Interviewer: The target is the sensor of ECF-type sigma factor from Bacteroidota.

Target sequence: MRQLIAILTLGLLIFTQTQANAQRNDDEEDRWERYRTEKVAFFTTNLDFTPEEAQKFWPVYNQMEKEMGEFQQKRHELEDKVRNVDENLSNKELIKLTREHVALGKTEAEVREKYNEKFLEILPPLKVIKLYKMEYEFRIYMFRKYRDRNRGNNND

Starting binder: MNKLTEEDYKDFKFFLKQFIDFLRQQFIPDDDDDDDDDDDDDLYERLKSALIEMAQILKDYEERKKKQ

Predicted structure:
Amino acid sequence: MRQLIAILTLGLLIFTQTQANAQRNDDEEDRWERYRTEKVAFFTTNLDFTPEEAQKFWPVYNQMEKEMGEFQQKRHELEDKVRNVDENLSNKELIKLTREHVALGKTEAEVREKYNEKFLEILPPLKVIKLYKMEYEFRIYMFRKYRDRNRGNNND
Amino acid sequence: MNKLTEEDYKDFKFFLKQFIDFLRQQFIPDDDDDDDDDDDDDLYERLKSALIEMAQILKDYEERKKKQ
Repeated sequence: MRQLIAILTLGLLIFTQTQANAQRNDDEEDRWERYRTEKVAFFTTNLDFTPEEAQKFWPVYNQMEKEMGEFQQKRHELEDKVRNVDENLSNKELIKLTREHVALGKTEAEVREKYNEKFLEILPPLKVIKLYKMEYEFRIYMFRKYRDRNRGNNND
Repeated sequence: MNKLTEEDYKDFKFFLKQFIDFLRQQFIPDDDDDDDDDDDDDLYERLKSALIEMAQILKDYEERKKKQ
């Protein structure tokens, strides 16, 4: 019943993700799959998704993560250029760098605003607010799991 | 006592990368203001504390690996 829907949702996520991954390392792909499996379970439980909500939410969320990942790559590249700026660059090039730097924040905000509106089409507003909290809670949850494996569990 | 395996280390580095990338996407005020903000300091501070602890765990593992 609900378990079947969770399995189907997980299968969908795996298929949609596979094309976006660089197939360079099977171990890395397995880690991505496990990470996303944990996230799906965590969000579904803590946001109390209905089956309809889950079916509509996850494709949109995965697309958001893809767009944010592409943006993060561009941010890293630009931040490196700014950190290691060649002082011999022309004024035209320096002006361009300043404009690109300022535009990072605007572009990120526009992407986040777009997906906020898409989530509001799928979820009640309270669940959208809770989604933003669950982003933090999930990372803390995963850290706790990995820390507990590292400590050996039978601590004094 | 369980020792961190090479696979656990790889998992931990992978997760740390996801964690750092998430933090970079968040708006984090430069001036950390303690002045009577909401009592909900725990999410951001919990996240920061987790990051510091993760970094220490990786450092300890790498030191042990070098001694072998």

Every structure and change in binding here is computed from predicted interfaces, not measured.

The first step changes binder aspartate 8 to glutamate, in helix 1. What happens?

Designer: It ranks about the same, so the starting design stays. Neither version has a reliably predicted position on the target, which leaves no contacts to compare.

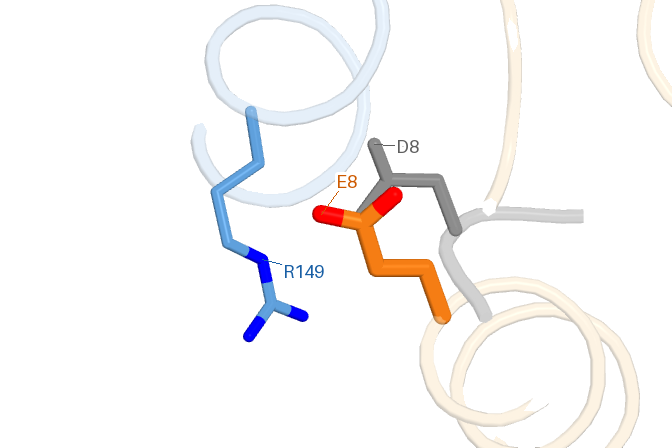
Aspartate 8 to glutamate near target Arg149, with the old side chain gray, the new one orange and the target's residues blue. The close-ups each come from a single predicted structure, whose polar contacts are dashed; a bond that most other predictions lack is treated as absent in the text.

Interviewer: What about alanine 50 to leucine with methionine 54 to asparagine, in helix 2?

Designer: The pair ranks worse and is dropped. The binder's placement is still uncertain, so contacts cannot explain why.

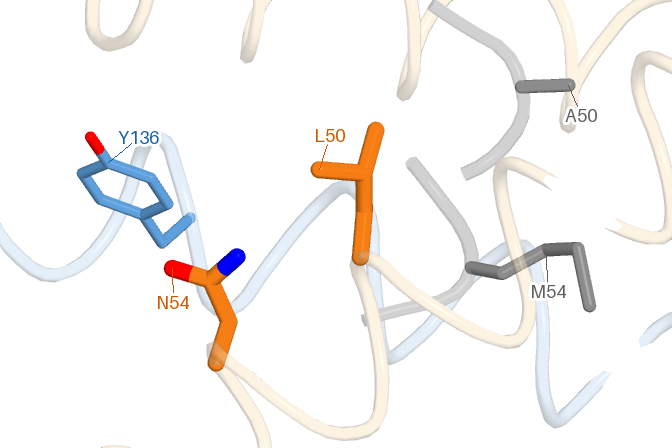
Alanine 50 to leucine and methionine 54 to asparagine near target Tyr136, with the old binder overlaid on the new pose.

Interviewer: And asparagine 2 to glutamine, in the opening loop, with glutamine 18 to methionine, in helix 1?

Designer: The ranking hardly moves, and the starting design remains. Binder Met18 rests against target Trp32 without evident benefit, while Gln2 finds no lasting partner.

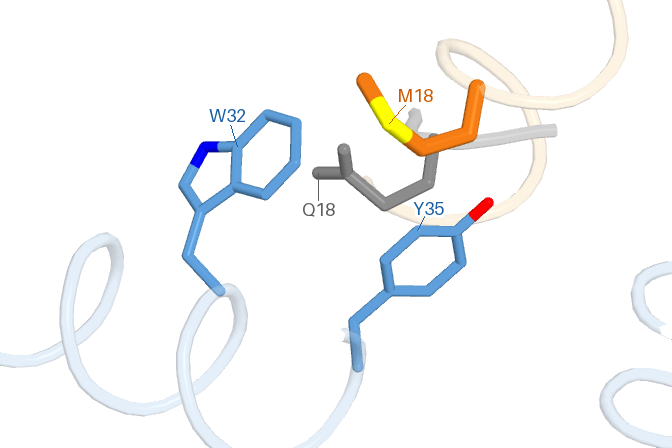
Glutamine 18 to methionine, with target Trp32 and Tyr35.

Interviewer: Next is glutamine 18 to aspartate, with arginine 46 to glutamine in helix 2.

Designer: This is predicted to bind far more tightly and becomes the best design so far. The binder now has a well-defined placement. Its Asp18 packs against and hydrogen-bonds to target Tyr35, and forms a salt bridge with Arg139. Its Gln46 lies against target Ile140 and hydrogen-bonds to Arg144. Adding a negative charge and removing a positive one plausibly suits this arginine-rich surface, though neither replacement can be credited alone.

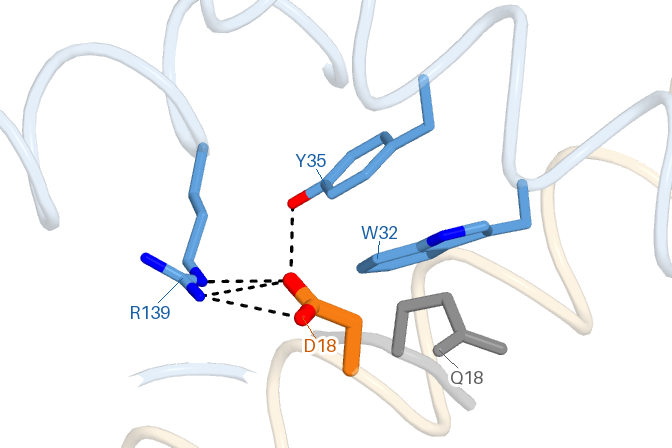
Glutamine 18 to aspartate, with target Trp32, Tyr35 and Arg139.

Interviewer: From there, how does phenylalanine 15 to leucine fare, in helix 1?

Designer: It ranks better and is carried forward. The phenylalanine touches target Tyr35, Met142 and Tyr146; the leucine exchanges Tyr35 for Phe143. A smaller hydrophobic side chain may fit this patch more comfortably. The gain comes even though binder Asp11 loses its salt bridge to target Arg34, and binder Phe19 leaves Phe143.

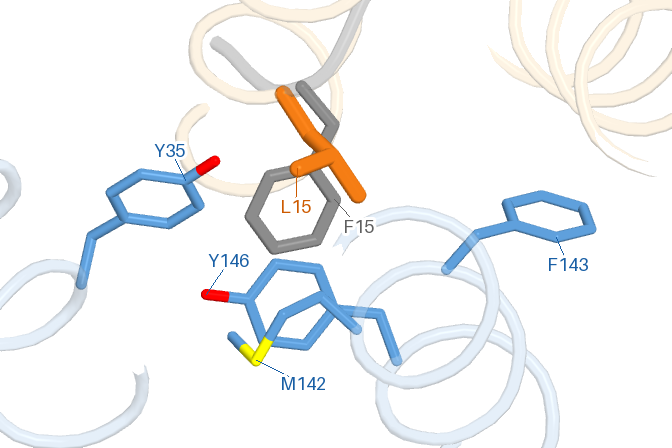
Phenylalanine 15 to leucine, with target Tyr35, Met142, Phe143 and Tyr146.

Interviewer: What of aspartate 11 to tyrosine in helix 1, plus alanine 55 to methionine in helix 2?

Designer: That is predicted to bind more weakly, so neither stays. Binder Tyr11 spreads across target Arg31, Arg34, Tyr35, Met142 and Tyr146, but gives up the aspartate's salt bridges to Arg31 and Arg149. Binder Glu7 and Lys10 lose salt bridges too, and Met55 has no stable contact. Extra packing seems a poor trade for that charge network.

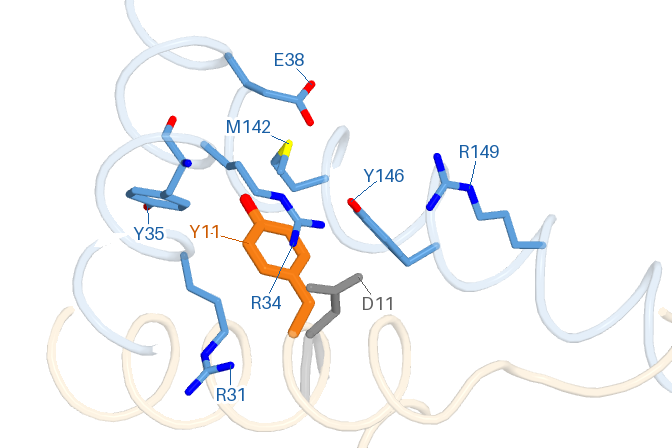
Aspartate 11 to tyrosine, with target residues including Arg31, Tyr35, Tyr146 and Arg149.

Interviewer: And alanine 50 to leucine on its own?

Designer: It ranks far worse and is discarded. Binder Ala50 sits against target Phe143. Leucine reaches Ile140 as well, but binder Leu15 loses Phe143 and binder Leu47 loses Ile140. The larger side chain probably crowds a close-fitting spot and displaces its neighbours.

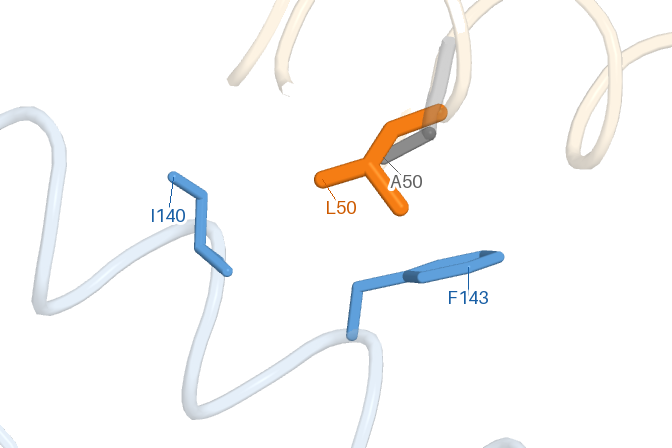
Alanine 50 to leucine, with target Ile140 and Phe143.

Interviewer: This step pairs aspartate 8 to glutamate with isoleucine 57 to alanine, in helix 2.

Designer: It ranks better, giving a new best design so far. Binder Glu8 gives up the aspartate's salt bridge to target Arg149, keeps a hydrogen bond to Asn150 and adds one to Asn153. Binder Ala57 loses the isoleucine's faint touch on target Phe143, while binder Met1 settles against Phe143 and Asn150. Glutamate's longer reach may help now that the binder has a defined placement, but the trimming at 57 could also contribute.

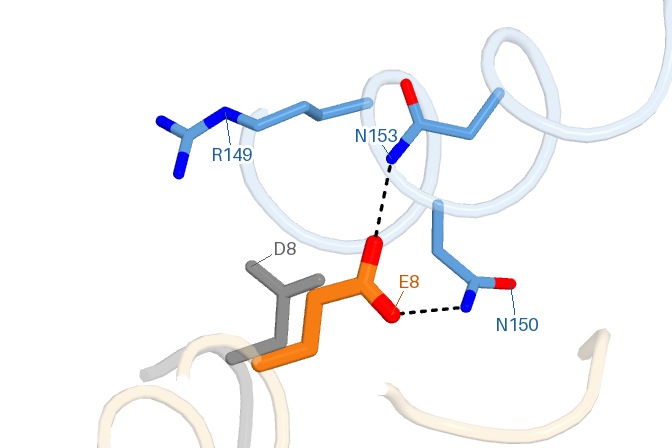
Aspartate 8 to glutamate, with target Arg149, Asn150 and Asn153.

Interviewer: How about lysine 17 to arginine, in helix 1, with methionine 54 to phenylalanine?

Designer: Predicted binding is weaker, and both are dropped. Binder Arg17 only grazes target Glu28. Binder Phe54 meets target Phe143, as methionine does, but the binder shifts, and its Met1 and Phe12 lose that ring. The rigid bulk at 54 may be responsible, and contacts gained elsewhere apparently do not compensate.

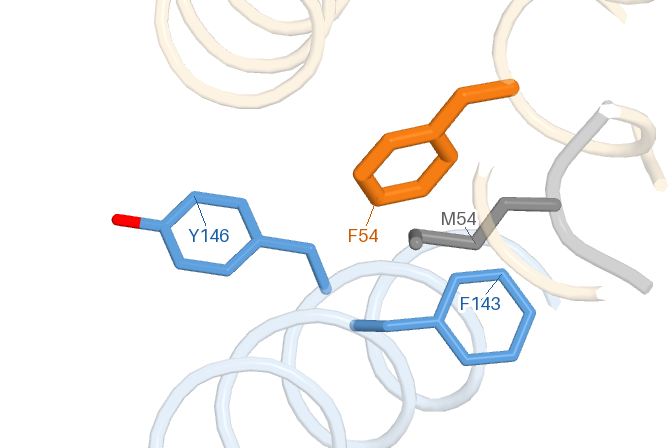
Methionine 54 to phenylalanine, with target Phe143 and Tyr146.

Interviewer: Then glutamine 26 to arginine, in the loop between the helices, with tyrosine 44 to proline in helix 2?

Designer: The ranking is about level, so neither is adopted. Both positions still lie against target Tyr136, suggesting that these contacts accept quite different side chains. Binder Arg26 also approaches the like-charged target Arg112, with no clear net cost.

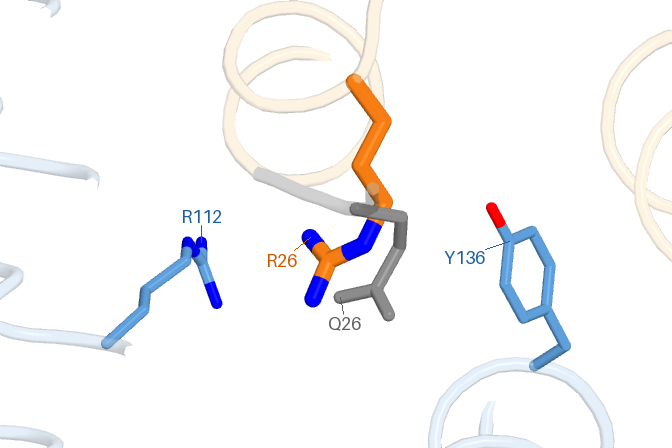
Glutamine 26 to arginine, with target Arg112 and Tyr136.

Interviewer: What if glutamine 26 to arginine comes with phenylalanine 27 to valine, in the same loop?

Designer: There is again no real change in rank, and nothing is kept. Binder Arg26 leans on target Arg112 instead of Tyr136, despite their shared charge. Binder Phe27 only brushes Arg112, so valine probably forfeits little by losing touch.

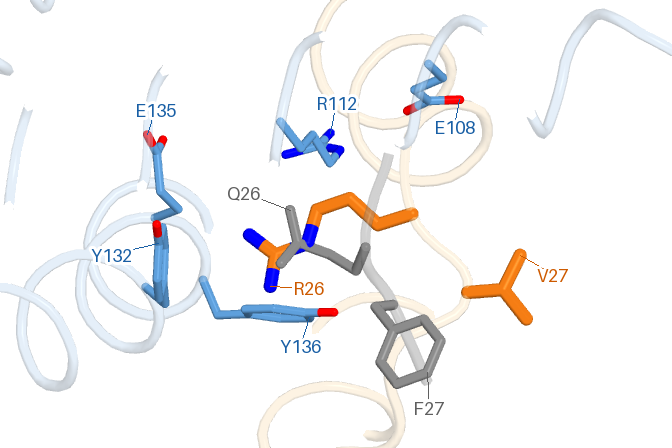
Glutamine 26 to arginine and phenylalanine 27 to valine, with target residues including Arg112 and Tyr136.

Interviewer: And lysine 10 to serine, in helix 1, with phenylalanine 27 to methionine?

Designer: It ranks much like the best design so far, which stays. Binder Ser10 loses the lysine's salt bridge to target Asp27, binder Glu7 loses its bridge to target Arg31, and Met27 holds no contact. Those bridges appear dispensable, perhaps because water competes for the charges.

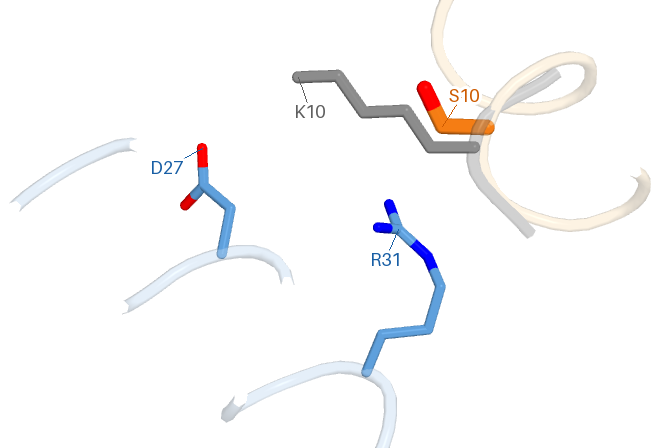
Lysine 10 to serine, with target Asp27 and Arg31.

Interviewer: What follows from asparagine 2 to leucine, with phenylalanine 22 to leucine in helix 1?

Designer: The design is predicted to bind far more weakly and is set aside. Binder Leu2 touches target Arg147 but loses the asparagine's hydrogen bonds to Asn150. The binder shifts, and its Met1 comes away from target Phe143, Arg147 and Asn150. Binder Leu22 still meets target Glu135, Tyr136 and Arg139, though it offers less surface than a ring. Either replacement could drive the loss.

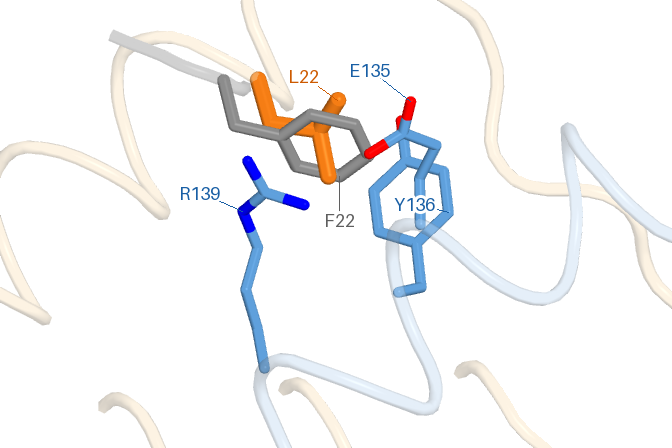
Phenylalanine 22 to leucine, with target Glu135, Tyr136 and Arg139.

Interviewer: Next come phenylalanine 19 to alanine and glutamine 25 to glutamate, both in helix 1.

Designer: They leave the rank about where it is and are not retained. Binder Ala19 loses the ring's contact with target Arg139. Binder Glu25 keeps target Met68 and Arg112, trading packing on Glu108 for a hydrogen bond to Gln72. The ring at 19 seems unnecessary, at least in this pairing.

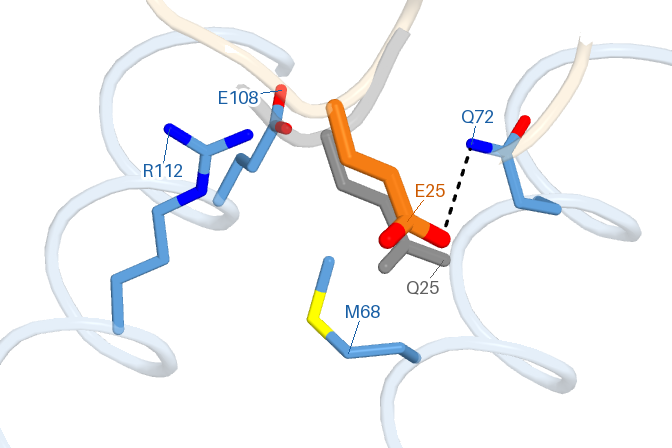
Glutamine 25 to glutamate, with target Met68, Gln72, Glu108 and Arg112.

Interviewer: What about phenylalanine 27 to glutamine, with glutamate 53 to proline in helix 2?

Designer: That ranks far worse and is dropped. Binder Glu53 rests on target Phe143 and forms a salt bridge with Arg147; proline does neither, and binder Met1 and Phe12 also lose Phe143. Proline lacks the backbone hydrogen-bond donor a helix needs, so it may distort this one. Since other replacements at 27 are tolerated, proline is the likelier cause, although it is not isolated.

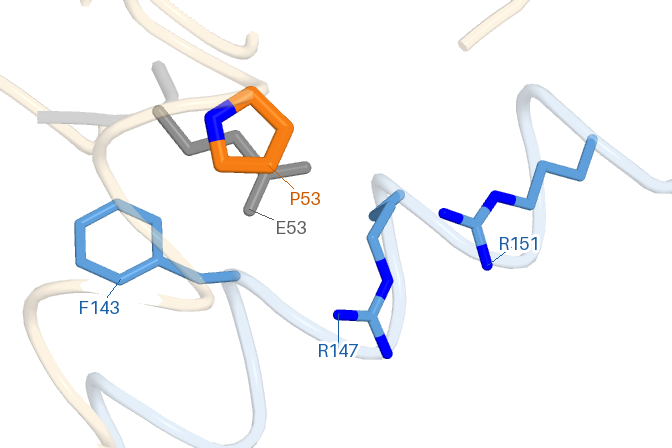
Glutamate 53 to proline, with target Phe143, Arg147 and Arg151.

Interviewer: And arginine 24 to lysine, in helix 1, alongside glutamine 25 to glutamate?

Designer: Predicted binding is essentially unchanged, so neither carries forward. Binder Lys24 preserves arginine's packing on target Arg75 and its salt bridge to Glu79. Binder Glu25 hydrogen-bonds to target Gln72 but sits near the negative Glu108, effects that may cancel.

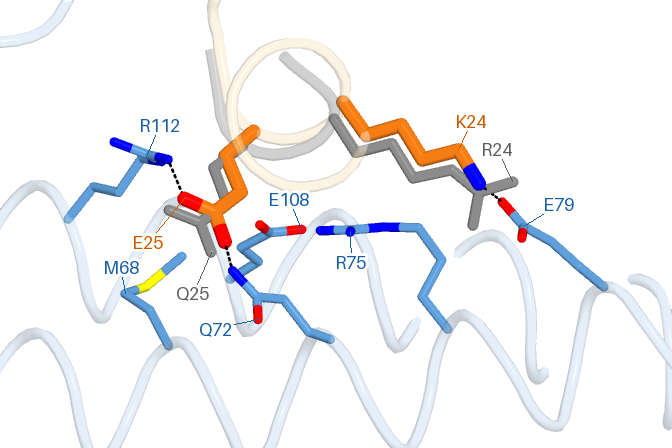
Glutamine 25 to glutamate and arginine 24 to lysine, with target residues including Gln72, Arg75, Glu79 and Glu108.

Interviewer: How does glutamine 25 to glutamate do alone?

Designer: It ranks about the same, and glutamine stays. Glutamate gains a hydrogen bond to target Gln72 and a salt bridge to Arg112, but again approaches Glu108. This patch of mixed charge seems to offer an acid no net advantage.

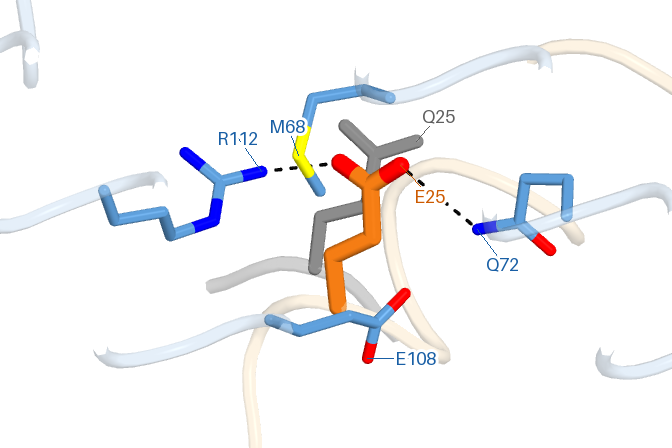
Glutamine 25 to glutamate, with target Met68, Gln72, Glu108 and Arg112.

Interviewer: What happens with glutamate 8 to tyrosine and arginine 24 to tyrosine?

Designer: The pair ranks worse and is not kept. Binder Tyr8 lies against target Arg149, Asn150 and Asn153 without glutamate's hydrogen bonds. Binder Tyr24 retains target Arg75 but loses the salt bridge to Glu79, and the binder's Met1 and Asn2 lose contacts with Asn150. Both replacements exchange polar interactions for plain packing, which may explain the decline.

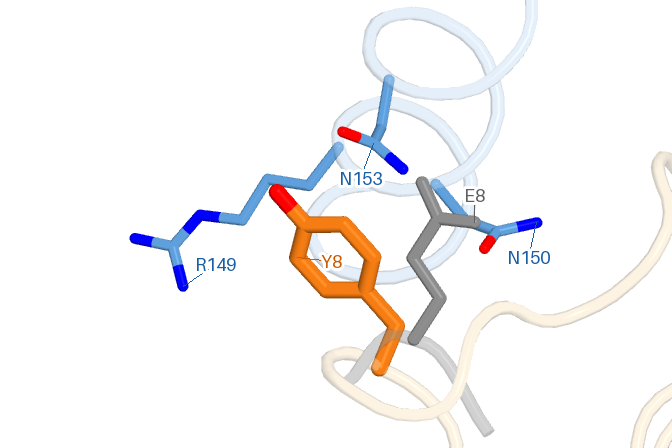
Glutamate 8 to tyrosine, with target Arg149, Asn150 and Asn153.

Interviewer: And phenylalanine 14 to histidine with leucine 15 to lysine, in helix 1?

Designer: Predicted binding is far weaker, and both are rejected. Binder Phe14 covers target Arg31, Trp32 and Tyr35, while Leu15 covers target Met142, Phe143 and Tyr146. With the replacements, the binder no longer has a dependable placement. Burying lysine's charge among hydrophobic residues is probably costly, and the smaller, more polar histidine may add to that.

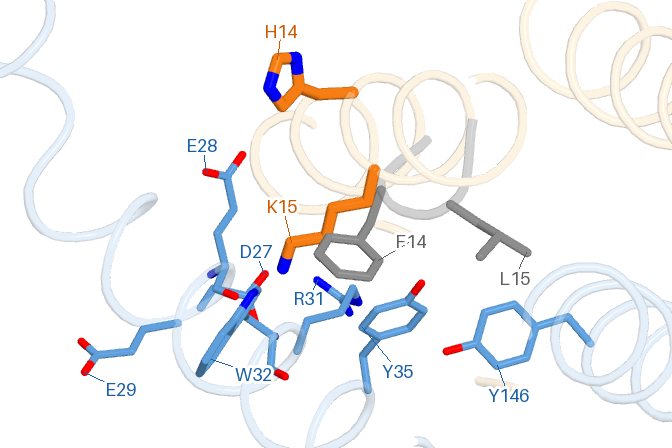
Leucine 15 to lysine and phenylalanine 14 to histidine, overlaid on the earlier design's pose, with target residues including Arg31, Trp32, Tyr35 and Tyr146.

Interviewer: Which design is best overall?

Designer: The one combining aspartate 8 to glutamate, phenylalanine 15 to leucine, glutamine 18 to aspartate, arginine 46 to glutamine and isoleucine 57 to alanine. It ranks far better than the start, and its interface is predicted with confidence.

Final binder: MNKLTEEEYKDFKFLLKDFIDFLRQQFIPDDDDDDDDDDDDDLYEQLKSALIEMAQALKDYEERKKKQ

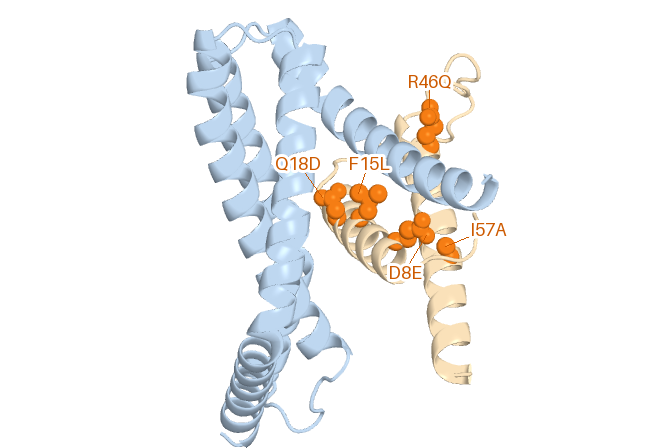
The whole final complex, with the target pale blue, the binder pale orange and side chains that differ from the start as orange spheres.

Interviewer: So what does this target want from a binder?

Designer: The predictions favor hydrophobic side chains of fitting size, bordered by acidic and neutral polar ones. On the binder, that means Phe14 against target Trp32 and Tyr35, Phe22 against target Tyr136 and Arg139, and Leu15, a small Ala50 and a flexible Met54 around target Phe143.

Around these, they favor binder Asp18 and Gln46, which together bring the large gain, facing target Arg139 and Arg144. They also favor keeping acids at binder positions 11 and 53 for target Arg31 and Arg147, and hydrogen-bonding side chains at 2 and 8 for target Asn150. Binder positions 10, 19, 25, 26, 27 and 44 look tolerant of the replacements tried.

The clearest thing to avoid is bulk at position 50. Paired replacements also argue, less directly, against polar or charged residues at 14 and 15, leucines at 2 and 22, proline at 53, phenylalanine at 54, and tyrosines in place of the charged residues at 8, 11 and 24.